The target is the regulatory protein RecX from Aeromicrobium, or possibly one domain of it, and the binder is a helical miniprotein of 91 residues.

Target sequence: MTSEELAGFAKEVVIRKLSERAHSRSDLAQALAKKQVPEGVVEATLAKFEVAGLIDDEEFARSWVQARQRGKGLSSRALANELRTKGVDDEISKEVIGELDPADELAAAHRLVRTKLRSMSRFDDTTKTRRLVGMLARKGYPSQLAFQVVRDELGAEIEPLESM

Starting binder sequence: MSEEERKKLIRKLKKYVRKLRRLRRRGKHSEEAGEEAEKIIEELKRLLVKIFDNDEDFEAFQKEFSRDGGLTLRKILDMLRDFRRYYRRRR

The two are predicted to dock like this:
């Protein structure tokens, strides 16, 4: 393909992806590289979209964090790591993560444990604790918080007064 | 591309945007409405590629589009995303 044909192809790919959702600059660069678009063409193409305000890593970060916290219950630490993997600048990630309410993070951890517990009725409390704390650890929750959440939820299970 | 060709492209974009807005306002979730919207969305994507085809055309388009009122390239993309979310649930 000629340089002009490669540029046209790159623009079509970027427009198609942006029409579906926001993407980080790095995400789009990797998608184009995977389609074997030369680096010079990738950078020239993305610069045009960035100047036009159509690539915005802050917008991407906010959208990503909202979707991932609600969809997977990830901790602030895990969300920051995902943004870094997506190539979002650390200062943007820090600002976006800093806007999150700690109460929402705590509520997400409780919800994750409650949901998982419903499939664990056959296990003793030692096994439940080990597995649930491990689940929260994989989602980036600090150990102290994870144990506290699991202990609270197991206490509620032992006292079946209110499970709401 | 010439100034006249660029104006034709802008008019065509505005026409498709108006069509999509009418479909969204009607609120229909039928398979027919989704197919019509998808056809218009593909035409809009094709026109957007033409805008980005040449740096001179892109810059001229941005200036003229901003000058002619509240429709921007960003608003077109936001509308496309809204339509895909709206109809994706029905598929």
């Amino acid at each position: 393909m000629t340089s002009e044909e490669l540029a046209g192809f790159a623009k079509e790919v970027v427009i198609r992806k942006l029409s579906e959702r926001a993407h980080s600059r790095s995400d789009l660069a990797q998608a184009l590289a995977k389609k074997q678009v030369p680096e010079g063409v990738v950078e020239a193409t993305l610069a045009k979209f960035e100047v036009a305000g159509l690539i915005d890593d802050e917008e991407f970060a906010r959208s990503w964090v909202q979707a991932r916290q609600r969809g997977k219950g990830l901790s602030s630490r895990a969300l920051a790591n995902e943004l870094r993997t997506k190539g979002v600048d650390d200062e943007i990630s820090k600002e976006v993560i800093g806007e999150l309410d700690p109460a929402d993070e705590l509520a997400a951890a409780h919800r994750l444990v409650r949901t998982k517990l419903r499939s664990m009725s056959r296990f003793d409390d030692t096994t439940k604790t080990r597995r649930l704390v491990g689940m929260l650890a994989r989602k980036g929750y600090p150990s102290q918080l994870a144990f506290q959440v699991v202990r609270d939820e197991l206490g509620a299970e032992i006292e079946p007064l209110e499970s709401m | 591309m010439s100034e006249e060709e660029r104006k034709k492209l802008i008019r065509k974009l505005k026409k498709y945007v108006r069509k999509l807005r009418r479909l969204r306002r009607r609120g229909k979730h039928s398979e027919e409405a989704g197919e019509e919207a998808e056809k218009i969305i593909e035409e809009l994507k094709r026109l957007l590629v033409k805008i980005f085809d040449n740096d001179e055309d892109f810059e001229a388009f941005q200036k003229e589009f901003s000058r002619d009122g509240g429709l921007t390239l960003r608003k077109i993309l936001d509308m496309l995303r809204d339509f895909r979310r709206y109809y994706r649930r029905r598929r």

The site on RecX has two parts. A helix carrying Lys11, Glu12, Ile15, Leu18, Ser19 and Glu20 runs into a loop at Arg21 and Ala22. Beside it lies a stretch containing Lys48, Phe49, Ala52, Gly53, Leu54 and Glu59. Ile15, Leu18, Phe49 and Leu54 offer nonpolar surface among the charged groups. The starting binder meets this site with its second, third and fourth helices and a connecting loop.

Every structure and binding outcome described here comes from computation, and none has been measured. Each mutant is compared with the parent sequence, meaning the best design up to that point.

## Mutant 1: positions 45, 54, 73 and 81

Scored against the target, K45M + N54I + L73A + R81E shows a predicted loss in affinity. No reliable pose emerges, so only the parent's contacts can guide interpretation. Binder Arg81 hydrogen-bonds to the backbone of target Leu18 and forms a salt bridge with target Glu59. A glutamate there would replace attraction with repulsion, while alanine at binder position 73 would offer less surface to target Leu54. Either could contribute, as could the changes at the marginal binder residues Lys45 and Asn54. The parent is kept.

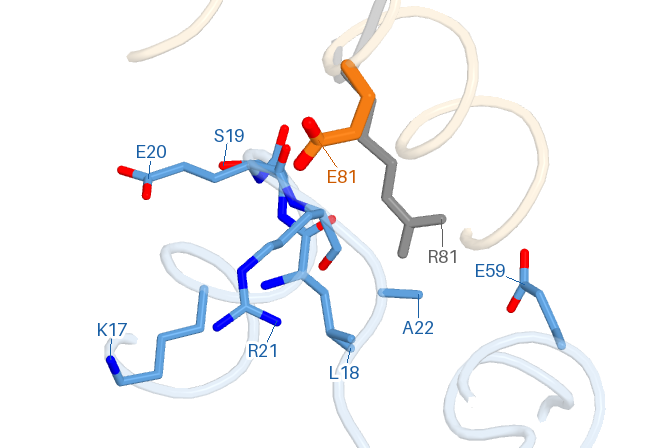
R81E laid onto the parent's pose near target Leu18 to Ala22 and Glu59, with the old side chain gray, the new one orange and target residues blue. These views use one predicted model apiece and draw its polar contacts as dashes; the text counts only contacts that most of the models share.

## Mutant 2: positions 52, 54, 81 and 84

After F52I + N54T + R81F + R84S, the binder is expected to roughly match the parent in affinity. Binder Ile52 retains target Ile15 and Phe49, but lacks the phenylalanine's contacts with Lys11 and Leu54. Binder Phe81 gives up the bonds to target Leu18 and Glu59 while preserving the main-chain hydrogen bond with Ser19. Meanwhile, binder Ser84 bonds to the backbone of target Ser19, and binder Lys45 pairs with target Glu20. Gains and losses may cancel, and the changes are not adopted.

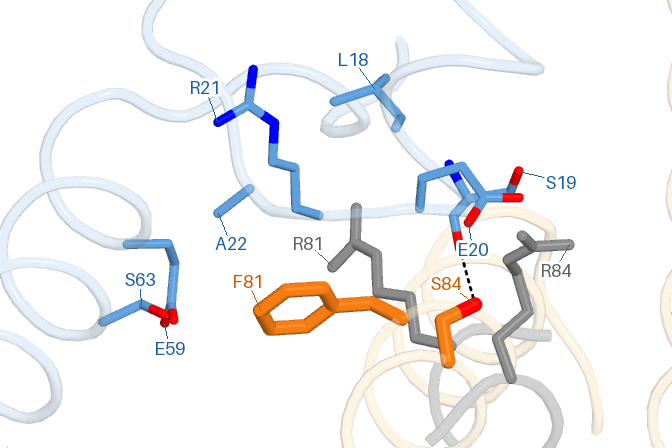
R81F and R84S beside target Leu18 to Ala22, Glu59 and Ser63.

## Mutant 3: position 48

The L48Y mutant looks, in prediction, about level with its parent. Leu48, on the binder's second helix, rests against target Ile15. The longer tyrosine reaches target Leu54 as well, but binder Asp53 loses its backbone hydrogen bond to target Lys11. The ring seems to be accommodated without net benefit, and leucine stays.

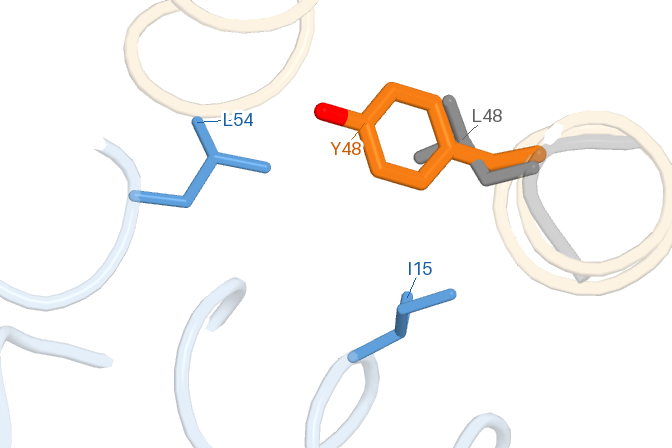
L48Y with target Ile15 and Leu54.

## Mutant 4: positions 48, 52, 73 and 88

L48K + F52M + L73S + R88K is predicted to be severely detrimental to binding. The model cannot place this mutant with confidence. In the parent, binder Leu48, Phe52 and Leu73 together cover target Ile15, Phe49 and Leu54, whereas binder Arg88 only grazes target Glu20. Putting a charge and a hydroxyl against that nonpolar surface, while removing an aromatic ring, plausibly undermines the packing. The individual costs cannot be separated, and the parent stands.

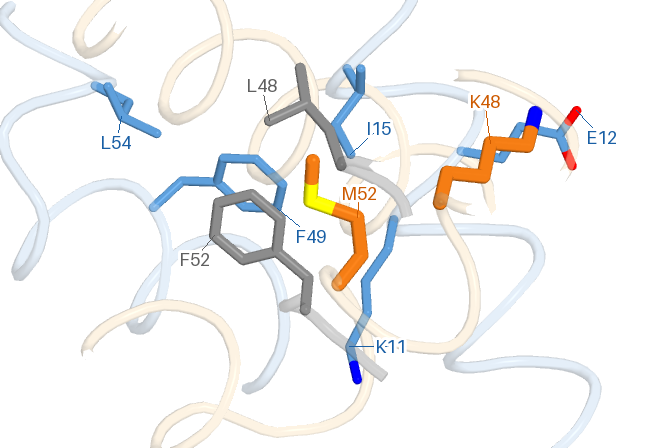
F52M and L48K laid onto the parent's pose, near target Lys11, Glu12, Ile15, Phe49 and Leu54.

## Mutant 5: position 55

With D55Q, predicted binding stays about where it was. Asp55, in a binder loop, forms a salt bridge with target Lys48, and the neutral glutamine finds no lasting partner. Its neighbors adjust: binder Asp53 exchanges its backbone bond to target Lys11 for a salt bridge, and binder Phe52 leaves target Ile15 for Lys48 and Ala52. The original ion pair thus appears replaceable, but the change is not carried forward.

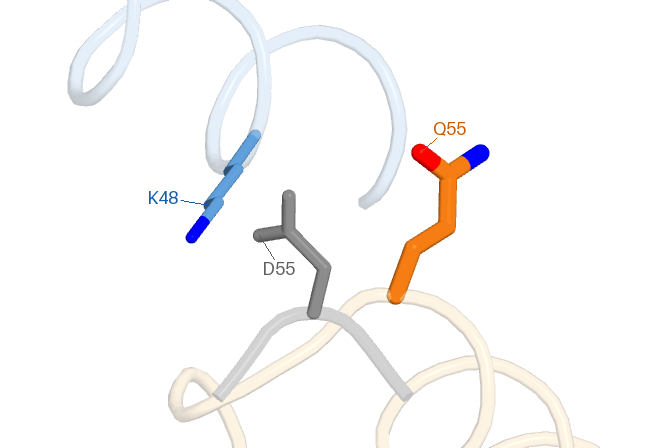
D55Q with target Lys48.

## Mutant 6: position 77

By the model's reckoning, L77N is a weaker binder than the parent. Leu77, on the binder's fourth helix, lies against target Leu18, Ser19 and Leu54, and the mutant has no dependable pose. An asparagine between two leucines would probably shed water without finding good hydrogen-bond partners in return. This single change suggests that the position needs a nonpolar side chain, and it is discarded.

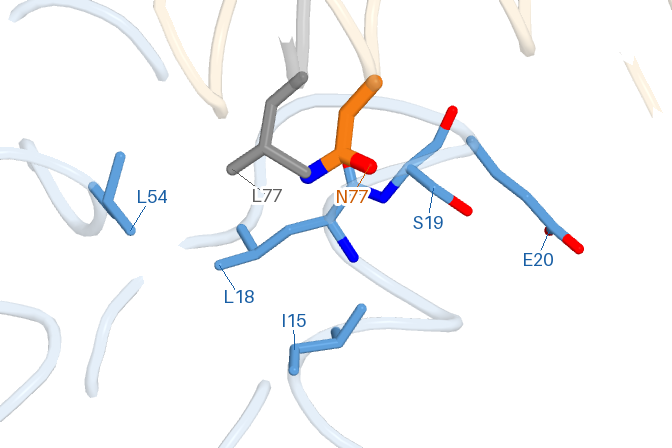
L77N laid onto the parent's pose, among target Ile15, Leu18, Ser19, Glu20 and Leu54.

## Mutant 7: positions 45, 49, 73 and 81

Evaluated against the target, K45Q + V49K + L73I + R81Q shows a predicted gain in affinity. Where binder Lys45 only skimmed the surface, Gln45 sits on target Ile15 and hydrogen-bonds to Ser19. Binder Lys49 touches target Gly8 and Glu12, in place of the valine's Glu12 and Ile15, and binder Ile73 maintains contact with target Leu54.

Binder Gln81 loses the salt bridge to target Glu59 but retains the hydrogen bonds to the backbone of Leu18 and Ser19. An amide can donate a hydrogen bond much as arginine does, so positive charge seems unnecessary here. No change can be credited alone, and all four enter the parent sequence.

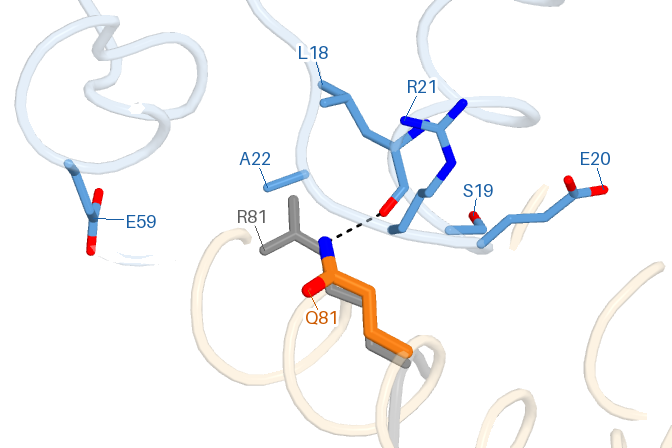
R81Q beside target Leu18 to Ala22 and Glu59.

## Mutant 8: position 48

After L48F, the binder is expected to lose affinity relative to the new parent. The phenylalanine touches target Ile15, as leucine does, but binder Phe52 no longer lies against target Lys11. The ring may disturb its neighbor one helical turn away. Tyrosine was tolerated in the earlier parent, however, so bulk alone is an incomplete explanation. Leucine is retained.

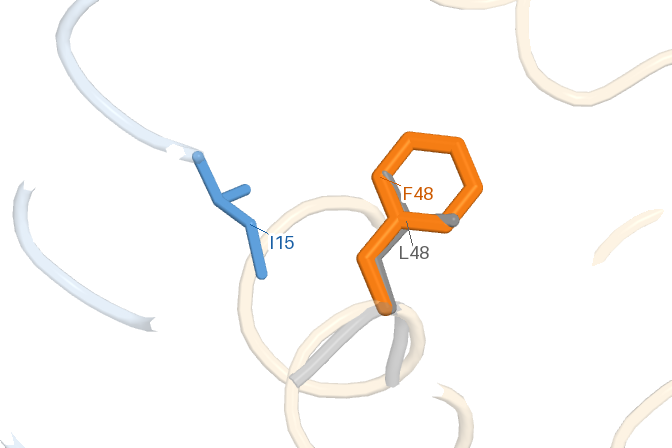
L48F with target Ile15.

## Mutant 9: position 74

The R74F mutant looks like a large step backward in predicted binding. Arg74, on the binder's fourth helix, uses its whole side chain: it rests on target Leu54, hydrogen-bonds to the backbone of Gly53 and forms a salt bridge with Glu59. Phenylalanine could supply only the nonpolar contact, and the mutant has no credible pose. The polar interactions probably help to anchor this helix, and arginine stays.

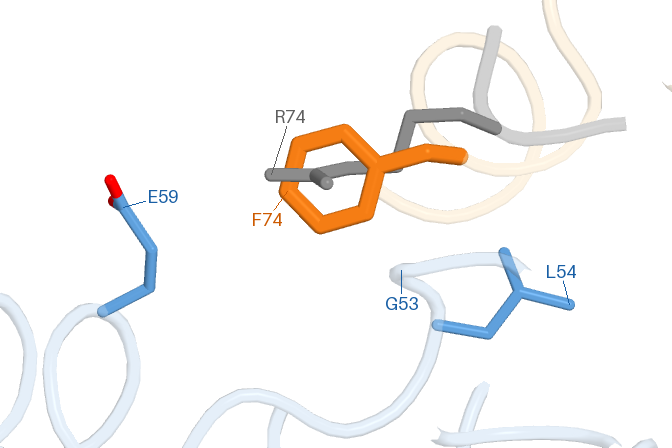
R74F with target Gly53, Leu54 and Glu59.

## Mutant 10: positions 48, 55, 74 and 84

L48A + D55P + R74K + R84L is likely, according to the model, to be detrimental to binding. Binder Lys74 preserves the contacts with target Leu54 and Glu59 but misses the bond to Gly53. Binder Ala48 hardly reaches target Ile15, binder Pro55 cannot pair with target Lys48, and binder Leu84 still touches target Glu20. A new salt bridge from binder Asp53 to target Lys11 apparently does not make up for these losses. The parent is unchanged.

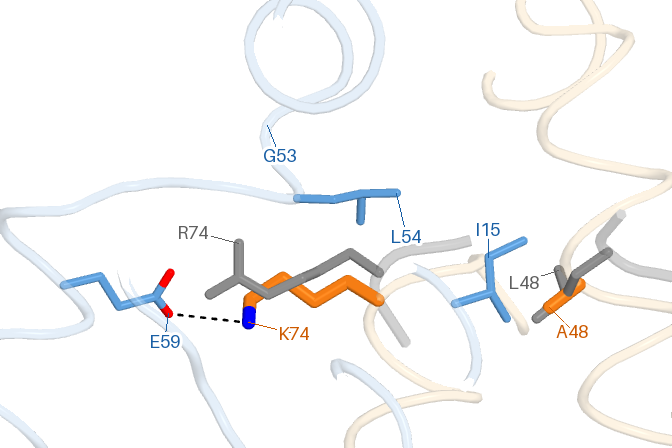
R74K and L48A with target Ile15, Gly53, Leu54 and Glu59.

## Mutant 11: position 58

With F58Y, predicted binding goes up. Phe58, on the binder's third helix, lies against target Ala52. Tyrosine preserves that contact and adds a hydrogen bond to the same residue's backbone, where carbonyls near the end of a helix are often available to a donor. Binder Phe52 also gains target Ala52, and binder Asp53 pairs with target Lys11, although binder Lys49 leaves target Glu12. The benefit may come from the hydroxyl or from these adjustments. Tyr58 joins the parent sequence.

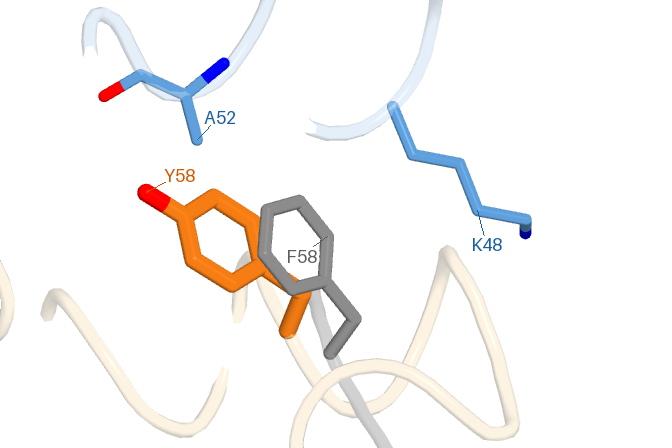
F58Y with target Lys48 and Ala52.

## Mutant 12: position 77

By the model's estimate, L77F is a stronger binder than the parent. The leucine contacts target Leu18 and Leu54, and the ring extends this to Ile15. Binder Leu48 and Ile73 lose their packing on target Ile15 and Leu54, respectively, as though Phe77 takes over that surface. Together with the asparagine result, this suggests a hydrophobic recess that rewards fuller occupation. Phe77 is carried forward.

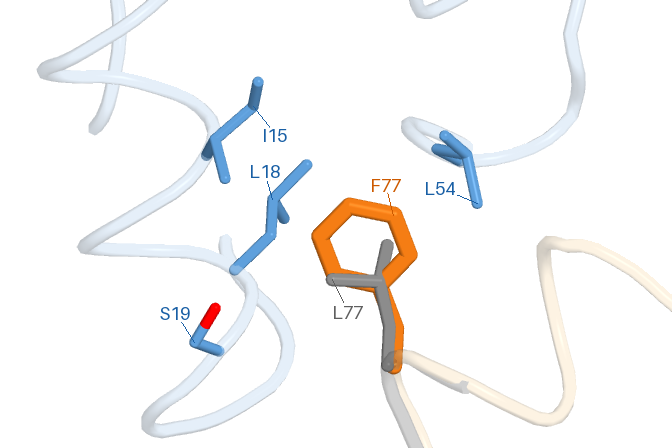
L77F among target Ile15, Leu18, Ser19 and Leu54.

## Mutant 13: positions 55, 77, 80 and 84

Scored against the target, D55M + F77L + L80V + R84P shows a large predicted loss in affinity. No trustworthy pose is found. The changes remove the aspartate that pairs with target Lys48, shrink the side chains facing target Leu18 and Ser19, and put proline opposite target Glu20. Earlier parents dock with Leu77, so that reversal is unlikely to be the whole cause. Proline, which lacks a backbone NH, may also distort the binder's fourth helix. The parent is kept.

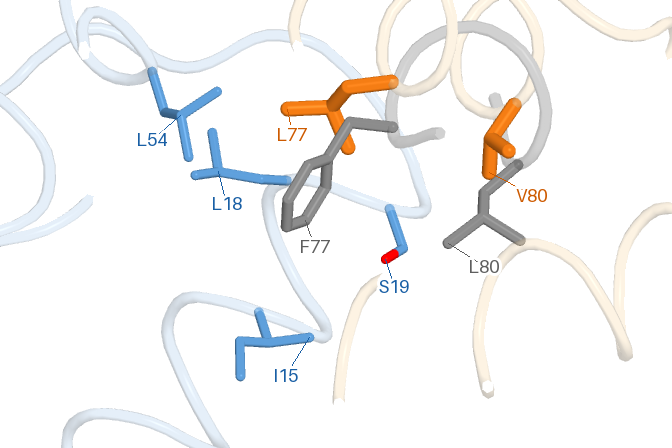
F77L and L80V with target Ile15, Leu18, Ser19 and Leu54.

## Mutant 14: positions 45, 77, 81 and 84

After Q45M + F77R + Q81M + R84E, the binder is expected to fall far below the parent in affinity. The model gives it no settled position. Binder Arg77 would bring a charge into the hydrophobic recess, and binder Glu84 would face the like charge of target Glu20. The methionines also remove the binder amides that bond to target Ser19 and Leu18. Any of these could matter, and none is adopted.

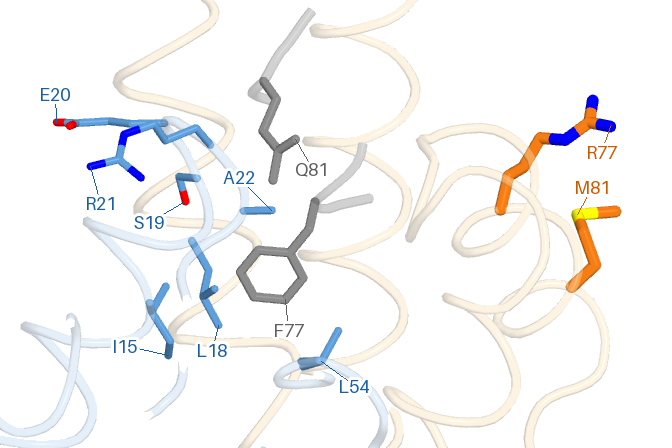
Q81M and F77R laid onto the parent's pose, near target Ile15, Leu18 to Ala22 and Leu54.

## Mutant 15: position 48

The L48Q mutant looks much poorer than its parent in predicted binding. The contacts do not explain the size of the drop. Binder Gln48 touches target Ile15 more fully than the leucine now does, and although binder Phe52 leaves target Ala52, binder Tyr58 hydrogen-bonds to it. Perhaps leucine supports the binder's own packing, or an amide is costly to bury here. The change is rejected.

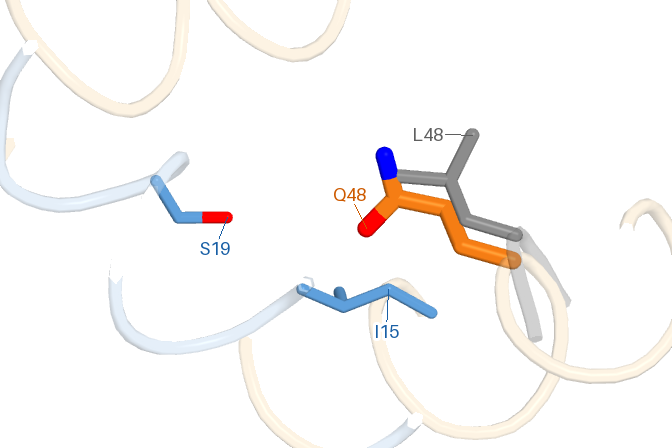
L48Q with target Ile15 and Ser19.

## The resulting design

The best design overall is mutant 12, which carries K45Q + V49K + F58Y + L73I + L77F + R81Q. It is predicted to bind far better than the starting sequence, with a confidently modelled interface.

Final binder sequence: MSEEERKKLIRKLKKYVRKLRRLRRRGKHSEEAGEEAEKIIEELQRLLKKIFDNDEDYEAFQKEFSRDGGLTIRKIFDMLQDFRRYYRRRR

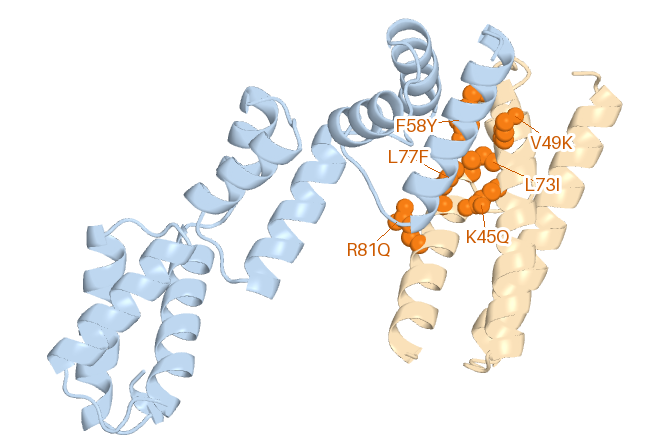
The final complex, with the target pale blue, the binder pale orange and the side chains that differ from the start as orange spheres.

## What this target wants

The predictions favor a hydrophobic center. Phenylalanine at binder position 77 spans target Ile15, Leu18 and Leu54, while binder Phe52 covers target Lys11, Phe49, Ala52 and Leu54. Leucine remains the preferred residue at binder position 48, despite little direct contact.

Around that center, they favor side chains that combine packing with hydrogen bonding. The clearest case is binder Arg74, which engages target Gly53, Leu54 and Glu59. Tyrosine is preferred at binder position 58, against target Ala52, although its hydrogen bond is absent from the final model. Binder Gln45 and Gln81 suit target Ser19 and the neighboring backbone, with the caveat that they arrive as part of a group. At the rim, binder Asp53 and Asp55 pair with target Lys11 and Lys48, though Asp55 appears replaceable.

Single changes argue against asparagine at binder position 77, phenylalanine at 74, and glutamine or phenylalanine at 48. Less directly, the combined mutants count against charges in the hydrophobic center, acidic side chains facing target Glu20 or Glu59, and proline in the binder's fourth helix.